# Substitutions in a minibinder against a Pseudovibrio DUF4174 protein

The starting design is a 69-residue minibinder that rests its second and third helices against a DUF4174 domain-containing protein from Pseudovibrio. All structures and binding changes described here are computational predictions, not experimental observations.

Target sequence: MPSKRTASWMIGLSALAVFATSSAVYADLSEFQWKNRLLLVFDDSKDAALLRTQRKIYDENQAEMKERNLLFFEVAKDRARVIGKPAPEMDAAKLRSLVSVESQEKQVVLIGKDGGVKHRREGVIEAPDLFAIIDAMPMRQIEMRSNDEIK

Starting design: MDEVEEIRKKLERLMKEGATDAEIDELLLMMVKAHKKFLPQPGTPEGARKLKLVMEYMTILMKAFGLSA

The two are predicted to dock like this:
């Protein structure tokens, strides 16, 4: 049964100039837009258990994480770093502001390639669950088709 | 016709008239292929401009039709 979707908001393409300037809102993260999905992990606790556990899952599934262009961001107190980049240090306060995570909050936040928050929770996200969330995205499904067609 | 211009025209049409899932998928595939083509070529002004436009068009499509990326 074919059905049509209507655009969800009244934006003509003439509004593109206004939208194009919104890239400044994501200045610290704009380098990742349309290149990477981001997994931000916030844990200020002394034992850093959420950070350590989620990092282990990330490291143990490197091929699958790379296939989904997923980068790992560790955020603890006033320090932040992105794993696997040559210049890994990031502005922790900026990251907290962008995704509304306060000091002492424990969170795992998934940001899509469009820069939007796609999922968040206060505990570990297991690899099968994380991949299921990403693989359900229309963009991810198209990416998989594109890789097959290019080859 | 320039592939970025073709994408723009199709996006405009789908925004105005609505779109089936298949039409959205086809346009998104066009955008992803263009993005992959221009991503490694930011060293020319033309390549950089095309990359920027494709990324803007992807953003619009995702928001207009509630797609996740």
């Amino acid at each position: 049964m074919p059905s049509k979707r209507t655009a969800s908001w009244m934006i003509g393409l003439s509004a593109l100039a206004v939208f194009a300037t919104s890239s400044a809102v994501y200045a610290d993260l704009s380098e990742f837009q349309w290149k990477n999905r981001l997994l931000l992990v916030f844990d200020d606790s002394k034992d850093a258990a959420l950070l350590r556990t989620q990092r282990k899952i990330y490291d143990e599934n490197q091929a699958e994480m790379k296939e989904r262009n997923l980068l790992f961001f560790e955020v603890a107190k006033d320090r932040a770093r992105v794993i696997g980049k040559p210049a890994p240090e990031m502005d922790a306060a900026k990251l907290r502001s962008l995704v509304s995570v306060e000091s002492q909050e424990k969170q795992v936040v998934l940001i899509g390639k469009d820069g939007g928050v796609k999922h968040r929770r206060e505990g570990v996200i297991e690899a099968p669950d994380l991949f299921a969330i990403i693989d359900a995205m229309p963009m991810r499904q198209i990416e998989m088709r594109s890789n097959d067609e290019i080859k | 016709m320039d592939e970025v211009e073709e994408i723009r025209k199709k996006l405009e049409r789908l925004m105005k008239e609505g779109a089936t899932d298949a039409e959205i998928d086809e346009l998104l595939l066009m955008m992803v292929k263009a993005h992959k083509k221009f991503l490694p070529q930011p060293g020319t002004p033309e390549g950089a401009r095309k990359l920027k436009l494709v990324m803007e068009y992807m953003t619009i499509l995702m928001k207009a039709f509630g797609l996740s990326a």

The binder's helix 2 lies along the target helix running from Pro138 to Ile150. Helix 3 meets target Trp34 and the target's N-terminal region, while the binder's tail reaches target Met137, Met139 and Asp114. This design is the first current lead. Substitutions always refer to the binder.

## 1. Mutant E12Q, D21I, L28Y, K33L

Q: What do E12Q, D21I, L28Y and K33L do together?

A: Computed binding goes down sharply. Ile21 and Leu33 give up salt bridges to target Arg5 and Glu149. Tyr28 still touches target Met139 and Ile142, but the binder shifts and its Val32 loses both. Lost charge pairing and added bulk may each contribute.

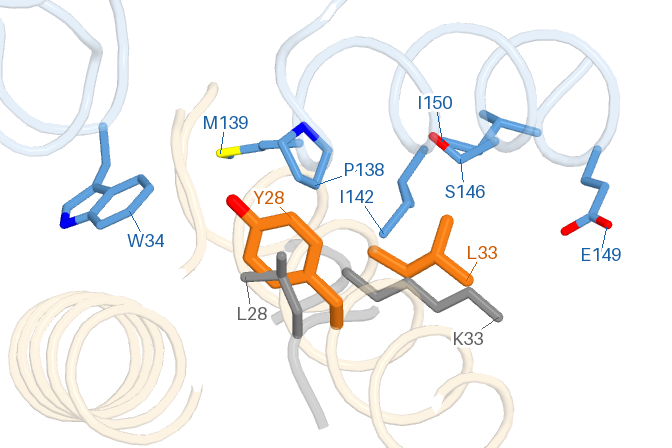
L28Y and K33L near target Met139, Ile142 and Glu149, with old side chains gray, new ones orange and target residues blue. The close-ups each come from a single predicted structure, whose polar contacts are dashed; only those that persist from model to model count as bonds in the text.

## 2. Mutant M62H

Q: How does M62H, in helix 3, fare?

A: Predicted binding is about the same. Histidine keeps methionine's contact with target Trp34 and adds target Met139, while binder His35 leaves that tryptophan. The substitution is not kept.

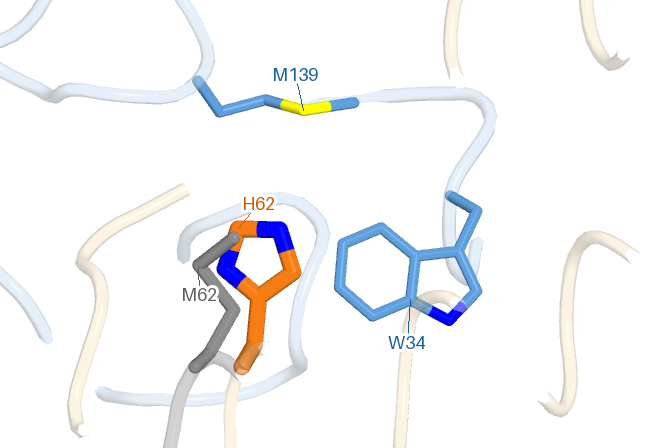
M62H beside target Trp34 and Met139.

## 3. Mutant K63M

Q: What follows from K63M, one position along?

A: Computed binding holds level, and the current lead stays. Lys63 lies against target Trp9 and Phe19 and makes a backbone hydrogen bond with Ser8. Methionine only grazes Ser8 and Phe19, suggesting that the lysine's contacts are dispensable.

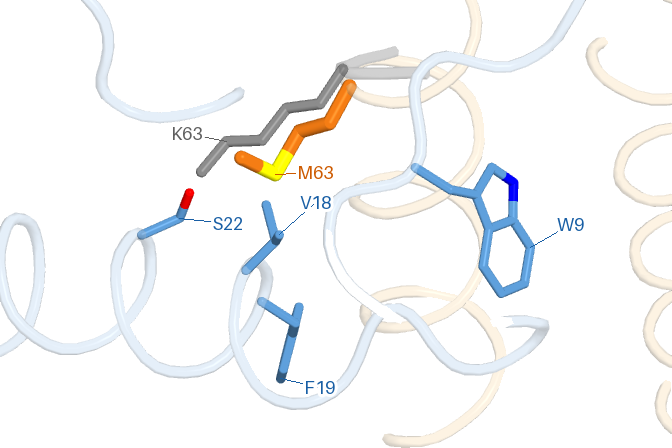
K63M near target Trp9 and Phe19.

## 4. Mutant D25L

Q: What happens with D25L, in helix 2?

A: This mutant is predicted to bind much worse. Asp25 rests against target Ile142, which might seem to invite a hydrophobic residue, yet with leucine the binder cannot be placed reliably. The site may prefer a polar side chain, though there are no dependable new contacts to confirm why.

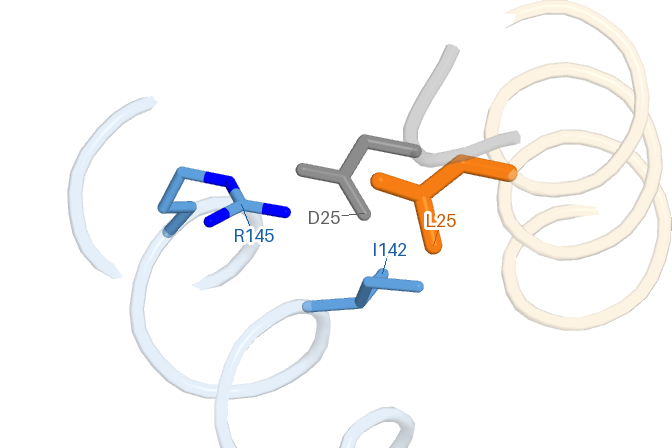
D25L beside target Ile142 and Arg145.

## 5. Mutant L29I

Q: How does the isomer swap L29I affect helix 2?

A: Computed binding goes down. Leucine spans target Ile142 and Ser146, whereas isoleucine reaches only Ile142. Binder Lys33 loses its salt bridge to target Glu149, although binder Asp25 gains one to Arg145. Branching close to the backbone probably fits this site less well.

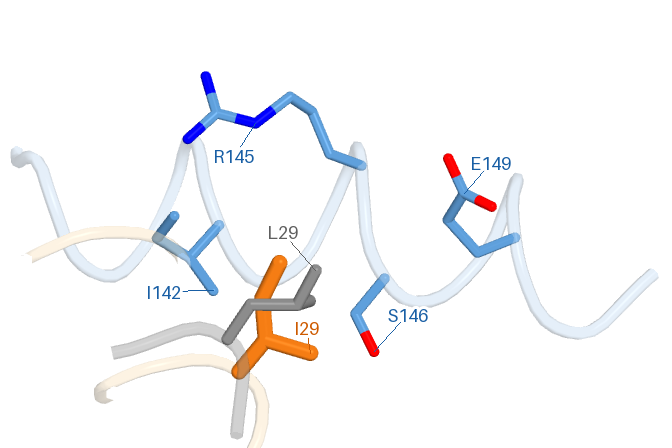
L29I facing target Ile142 and Ser146.

## 6. Mutant G18E, D25L, K33Q, M58K

Q: What comes of combining G18E, D25L, K33Q and M58K?

A: Predicted binding is far worse, and no trustworthy arrangement of the complex emerges. The substitutions remove the charge that pairs with target Glu149 and the methionine at position 58 that touches target Trp34. D25L alone has a similar effect, so the other three cannot be judged.

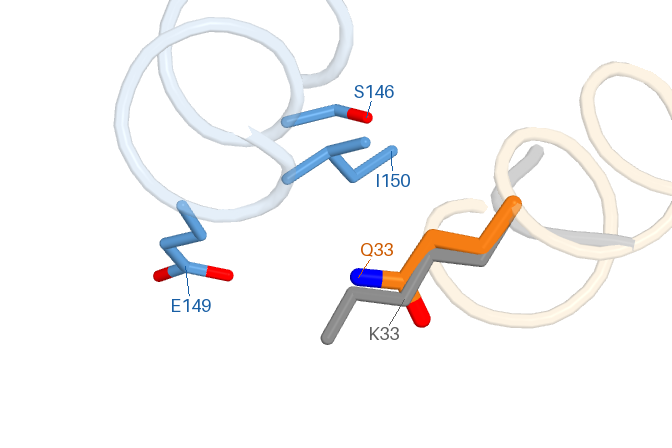
K33Q near target Ser146, Glu149 and Ile150.

## 7. Mutant M55E

Q: What does M55E do in helix 3?

A: The mutant is predicted to bind better and becomes the current lead. Glutamate keeps methionine's packing and backbone hydrogen bond with target Trp34, so the contacts do not explain the gain. One possibility is attraction between the new negative charge and nearby target Lys35.

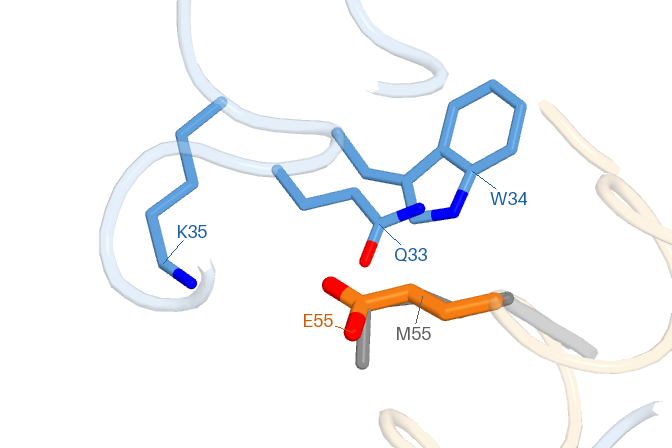
M55E beside target Gln33, Trp34 and Lys35.

## 8. Mutant E12L, D21A, D25N, E55K

Q: How do E12L, D21A, D25N and E55K fare as a set?

A: Computed binding falls. Ala21 cannot form the salt bridge to target Arg5. Lys55 still holds target Trp34 but brings positive charge near target Lys35. These charge changes may outweigh the new backbone hydrogen bonds to the target's N-terminal region.

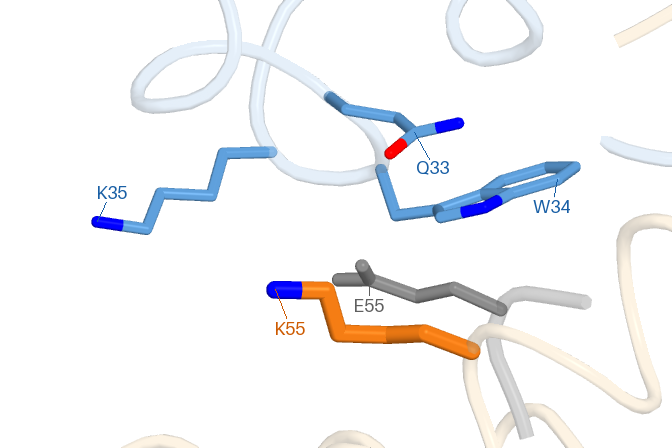
E55K beside target Trp34 and Lys35.

## 9. Mutant E56L

Q: What is the effect of E56L, in helix 3?

A: Predicted binding is essentially unchanged, so Glu56 stays. Both side chains rest on target Ala20, a small contact that seems indifferent to whether its partner is acidic or hydrophobic.

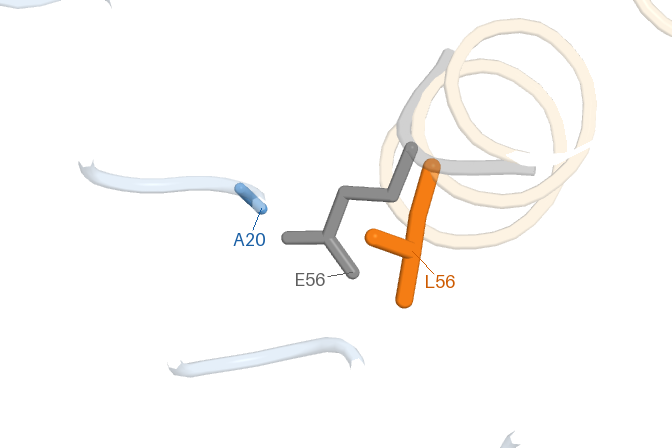
E56L next to target Ala20.

## 10. Mutant E26K, L29R, E55M, S68D

Q: What happens with E26K, L29R, E55M and S68D?

A: Computed binding drops steeply. Lys26 loses glutamate's salt bridge to target Arg145, Arg29 loses contact with target Ser146, and Met55 undoes the earlier gain. Asp68 does pair with target Lys118. Extra positive charge on helix 2 plausibly suits the surface around Arg145 poorly.

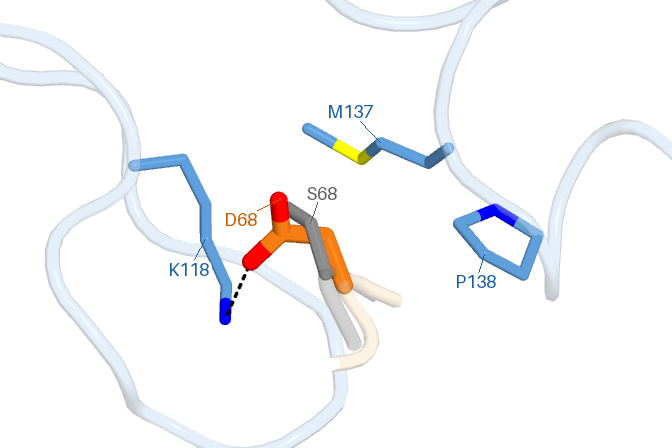
S68D near target Lys118 and Met137.

## 11. Mutant L14M, E17D, L29M, M62H

Q: What do L14M, E17D, L29M and M62H do together?

A: Computed binding goes up, and all four join Glu55 in the current lead. Flexible, unbranched Met29 reaches target Arg145 as well as Ile142 and Ser146. At position 62, histidine trades target Met139 for Trp34 and Asp114. Met14 and Asp17, in helix 1, have little or no target contact.

Nearby, binder Asp25 forms a salt bridge with target Arg145, and binder Val32 and Lys36 engage target Glu143. A better seated helix 2 is a reasonable explanation, especially as M62H alone is neutral in mutant 2, but no single substitution can take the credit.

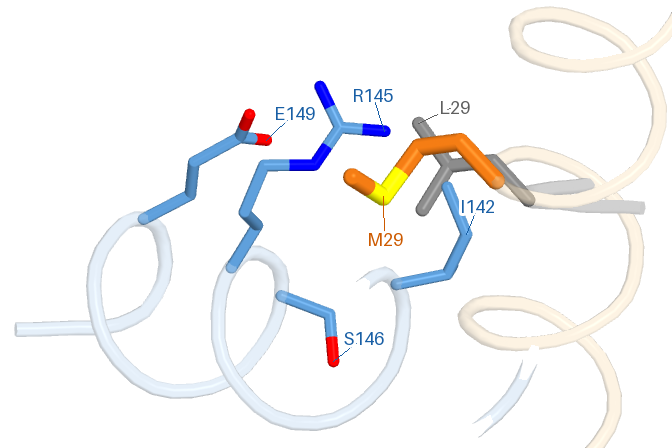
L29M facing target Ile142, Arg145 and Ser146.

## 12. Mutant T20I, V32F, E55S, S68D

Q: How does the binder respond to T20I, V32F, E55S and S68D?

A: It is predicted to bind much worse. In the current lead, Glu55 forms a salt bridge with target Lys35, which serine loses. Asp68 pairs with target Lys118 but also approaches the like-charged target Asp114. Phe32 keeps valine's partners, yet its bulk may be why binder Lys36 loses hydrogen bonds to target Glu143 and Ser146.

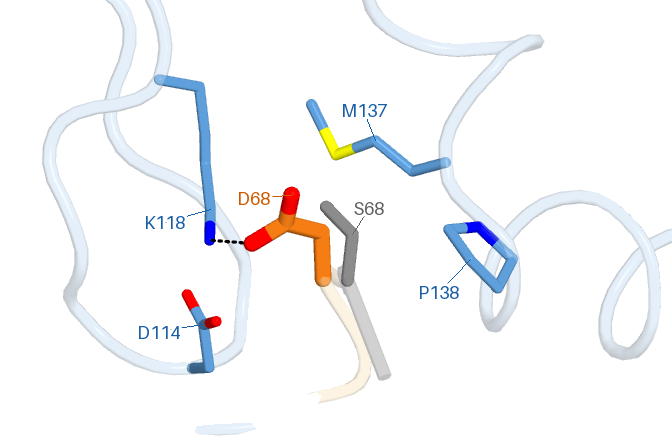
S68D near target Asp114 and Lys118.

## 13. Mutant D25E, M29L, E55M, T59D

Q: What results from D25E, M29L, E55M and T59D?

A: Computed binding goes down. Glu25 preserves the salt bridge to target Arg145, and Asp59 the hydrogen bond to target Trp34. The two reversions look likelier causes: Leu29 no longer reaches Arg145, and Met55 touches target Lys35 without pairing with its charge.

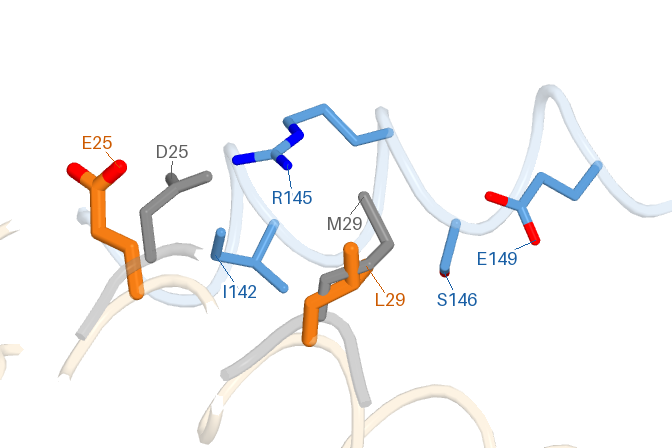
M29L and D25E beside target Ile142, Arg145 and Ser146.

## 14. Mutant E55S

Q: What does E55S do on its own?

A: The mutant is predicted to bind worse. Serine retains the backbone hydrogen bond with target Trp34 but loses both the packing against it and the salt bridge to target Lys35. Since the long but neutral methionine also trails glutamate, charge probably matters here along with reach.

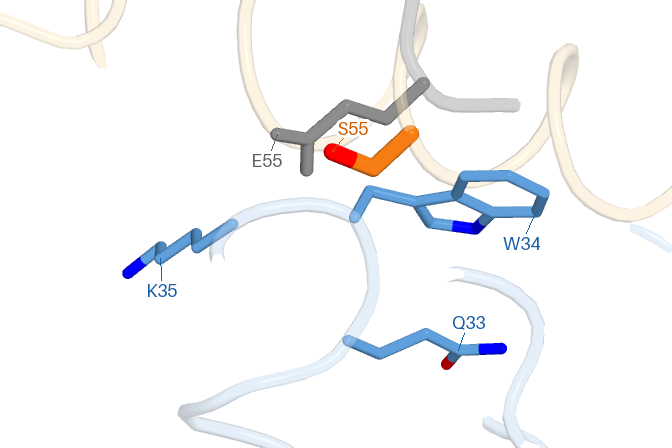
E55S beside target Trp34 and Lys35.

## 15. Mutant I60V

Q: How does I60V, in helix 3, fare?

A: Computed binding barely moves, and Ile60 is retained. Isoleucine leans on target Leu16, while the smaller valine meets target Trp9 and Phe19. One hydrophobic contact apparently stands in for another.

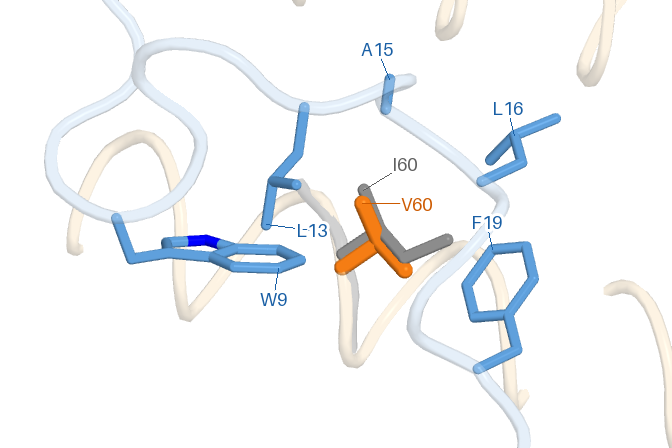
I60V among target Trp9, Leu16 and Phe19.

## 16. Mutant S68Q

Q: What happens with S68Q, in the binder's tail?

A: Predicted binding stays about the same, and Ser68 remains. Glutamine also hydrogen bonds to target Lys118 and preserves the main-chain bond with target Met139. Packing against target Met137 is lost at little apparent cost.

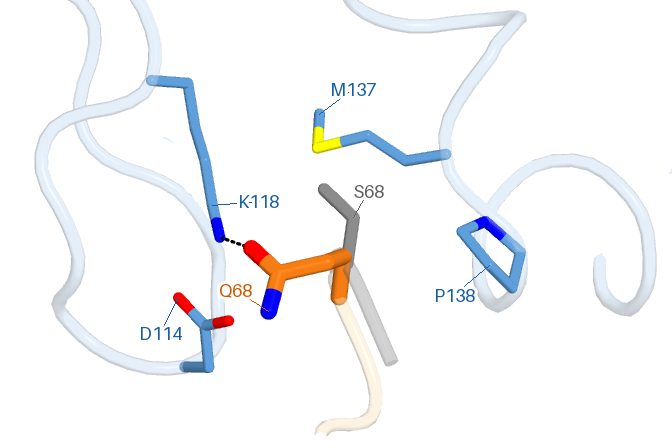
S68Q near target Lys118 and Met137.

## 17. Mutant K36M

Q: What is the effect of K36M, in helix 2?

A: Computed binding declines. Lysine donates hydrogen bonds to target Ser146, Asn147 and the backbone of Glu143. Methionine has no amino group to do this and settles against target Ile150, which seems an inadequate replacement for the polar network.

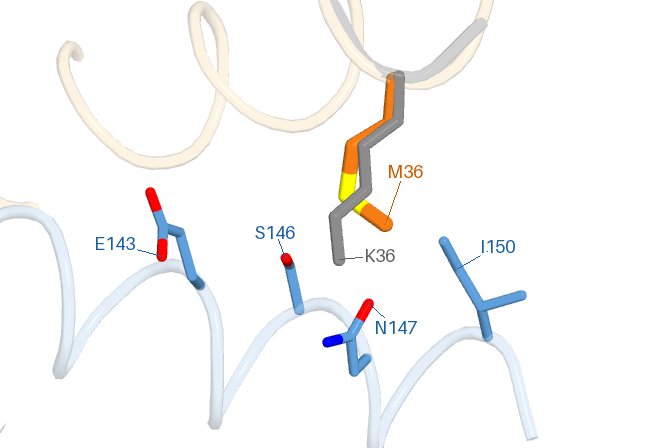
K36M near target Glu143, Ser146, Asn147 and Ile150.

## 18. Mutant D17E, M58I, H62F, S68D

Q: What comes of D17E, M58I, H62F and S68D?

A: The combination is predicted to bind worse. Ile58 keeps target Trp34 but loses Met139, while Phe62 gains Met139 and leaves target Asp114. Asp68 pairs with target Lys118, and binder Lys36 loses its bond to the backbone of target Glu143. The cost cannot be assigned to one substitution.

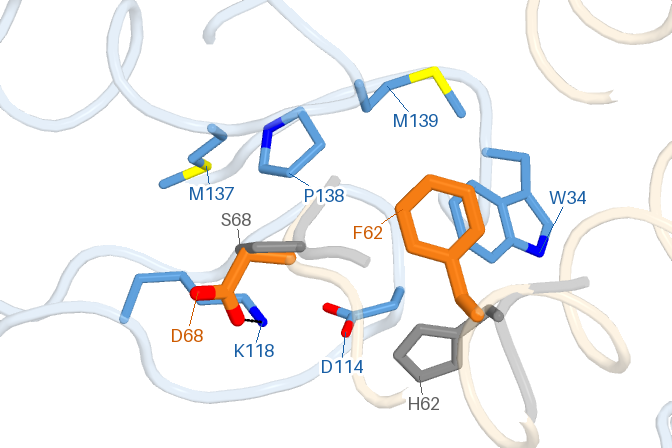
S68D and H62F near target Trp34, Asp114, Lys118 and Met139.

## 19. Mutant D17G, I24V, E55A, S68D

Q: How do D17G, I24V, E55A and S68D fare together?

A: Computed binding goes down. The shorter Val24 only brushes target Arg5, and Ala55 loses the packing on target Trp34 and the salt bridge to Lys35. Asp68 again sits near both target Lys118 and Asp114. Shortening position 55 could be enough, judging by E55S.

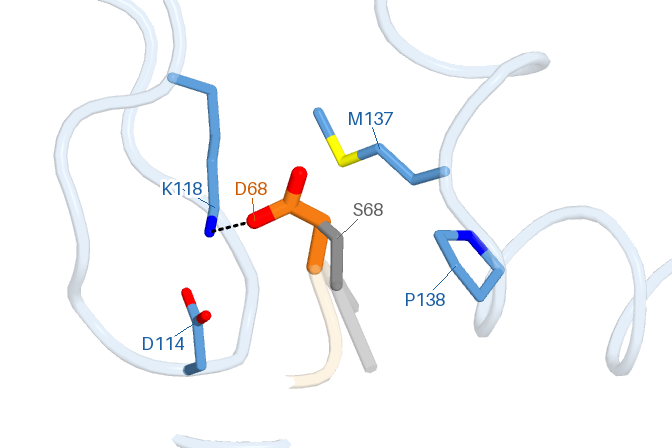
S68D beside target Asp114, Lys118 and Met137.

## The resulting design and what this target wants

The best design overall is mutant 11, which carries L14M, E17D, L29M, M55E and M62H. It is predicted to bind far better than the starting design, and its interface is modelled with confidence.

Final sequence: MDEVEEIRKKLERMMKDGATDAEIDELLMMMVKAHKKFLPQPGTPEGARKLKLVEEYMTILHKAFGLSA

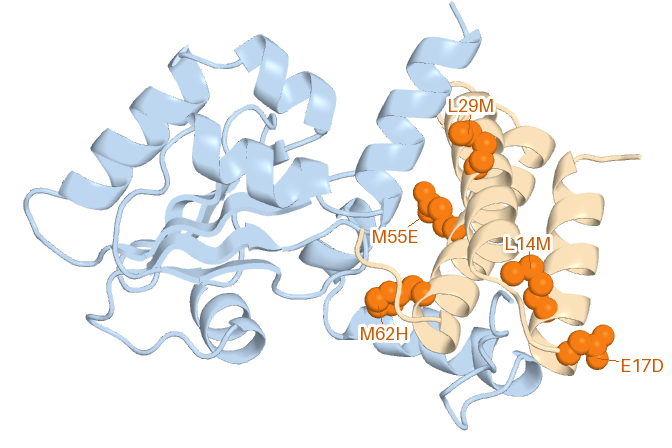
The final complex, with the target pale blue, the binder pale orange and side chains that differ from the start as orange spheres.

On binder helix 2, the predictions favor a hydrophobic strip with charged edges. Leu28, Met29 and Val32 cover the patch around target Met139 and Ile142. Binder Asp21, Asp25 and Lys33 pair with target Arg5, Arg145 and Glu149 respectively, and binder Lys36 supplies hydrogen bonds that methionine cannot replace.

On helix 3, they favor glutamate at position 55, long enough to lie on target Trp34 and charged to meet target Lys35. Binder Met58, Thr59 and His62 surround the same tryptophan. Positions 56, 60 and 63 tolerate the substitutions tried, and position 68 accepts neutral, polar serine or glutamine.

The predictions argue against leucine at 25, isoleucine at 29, methionine at 36 and giving up glutamate at 55. Removing the charges at 21 and 33, enlarging 28 or 32, and placing aspartate at 68 also call for caution, although these appear only in combinations and their separate costs are unknown.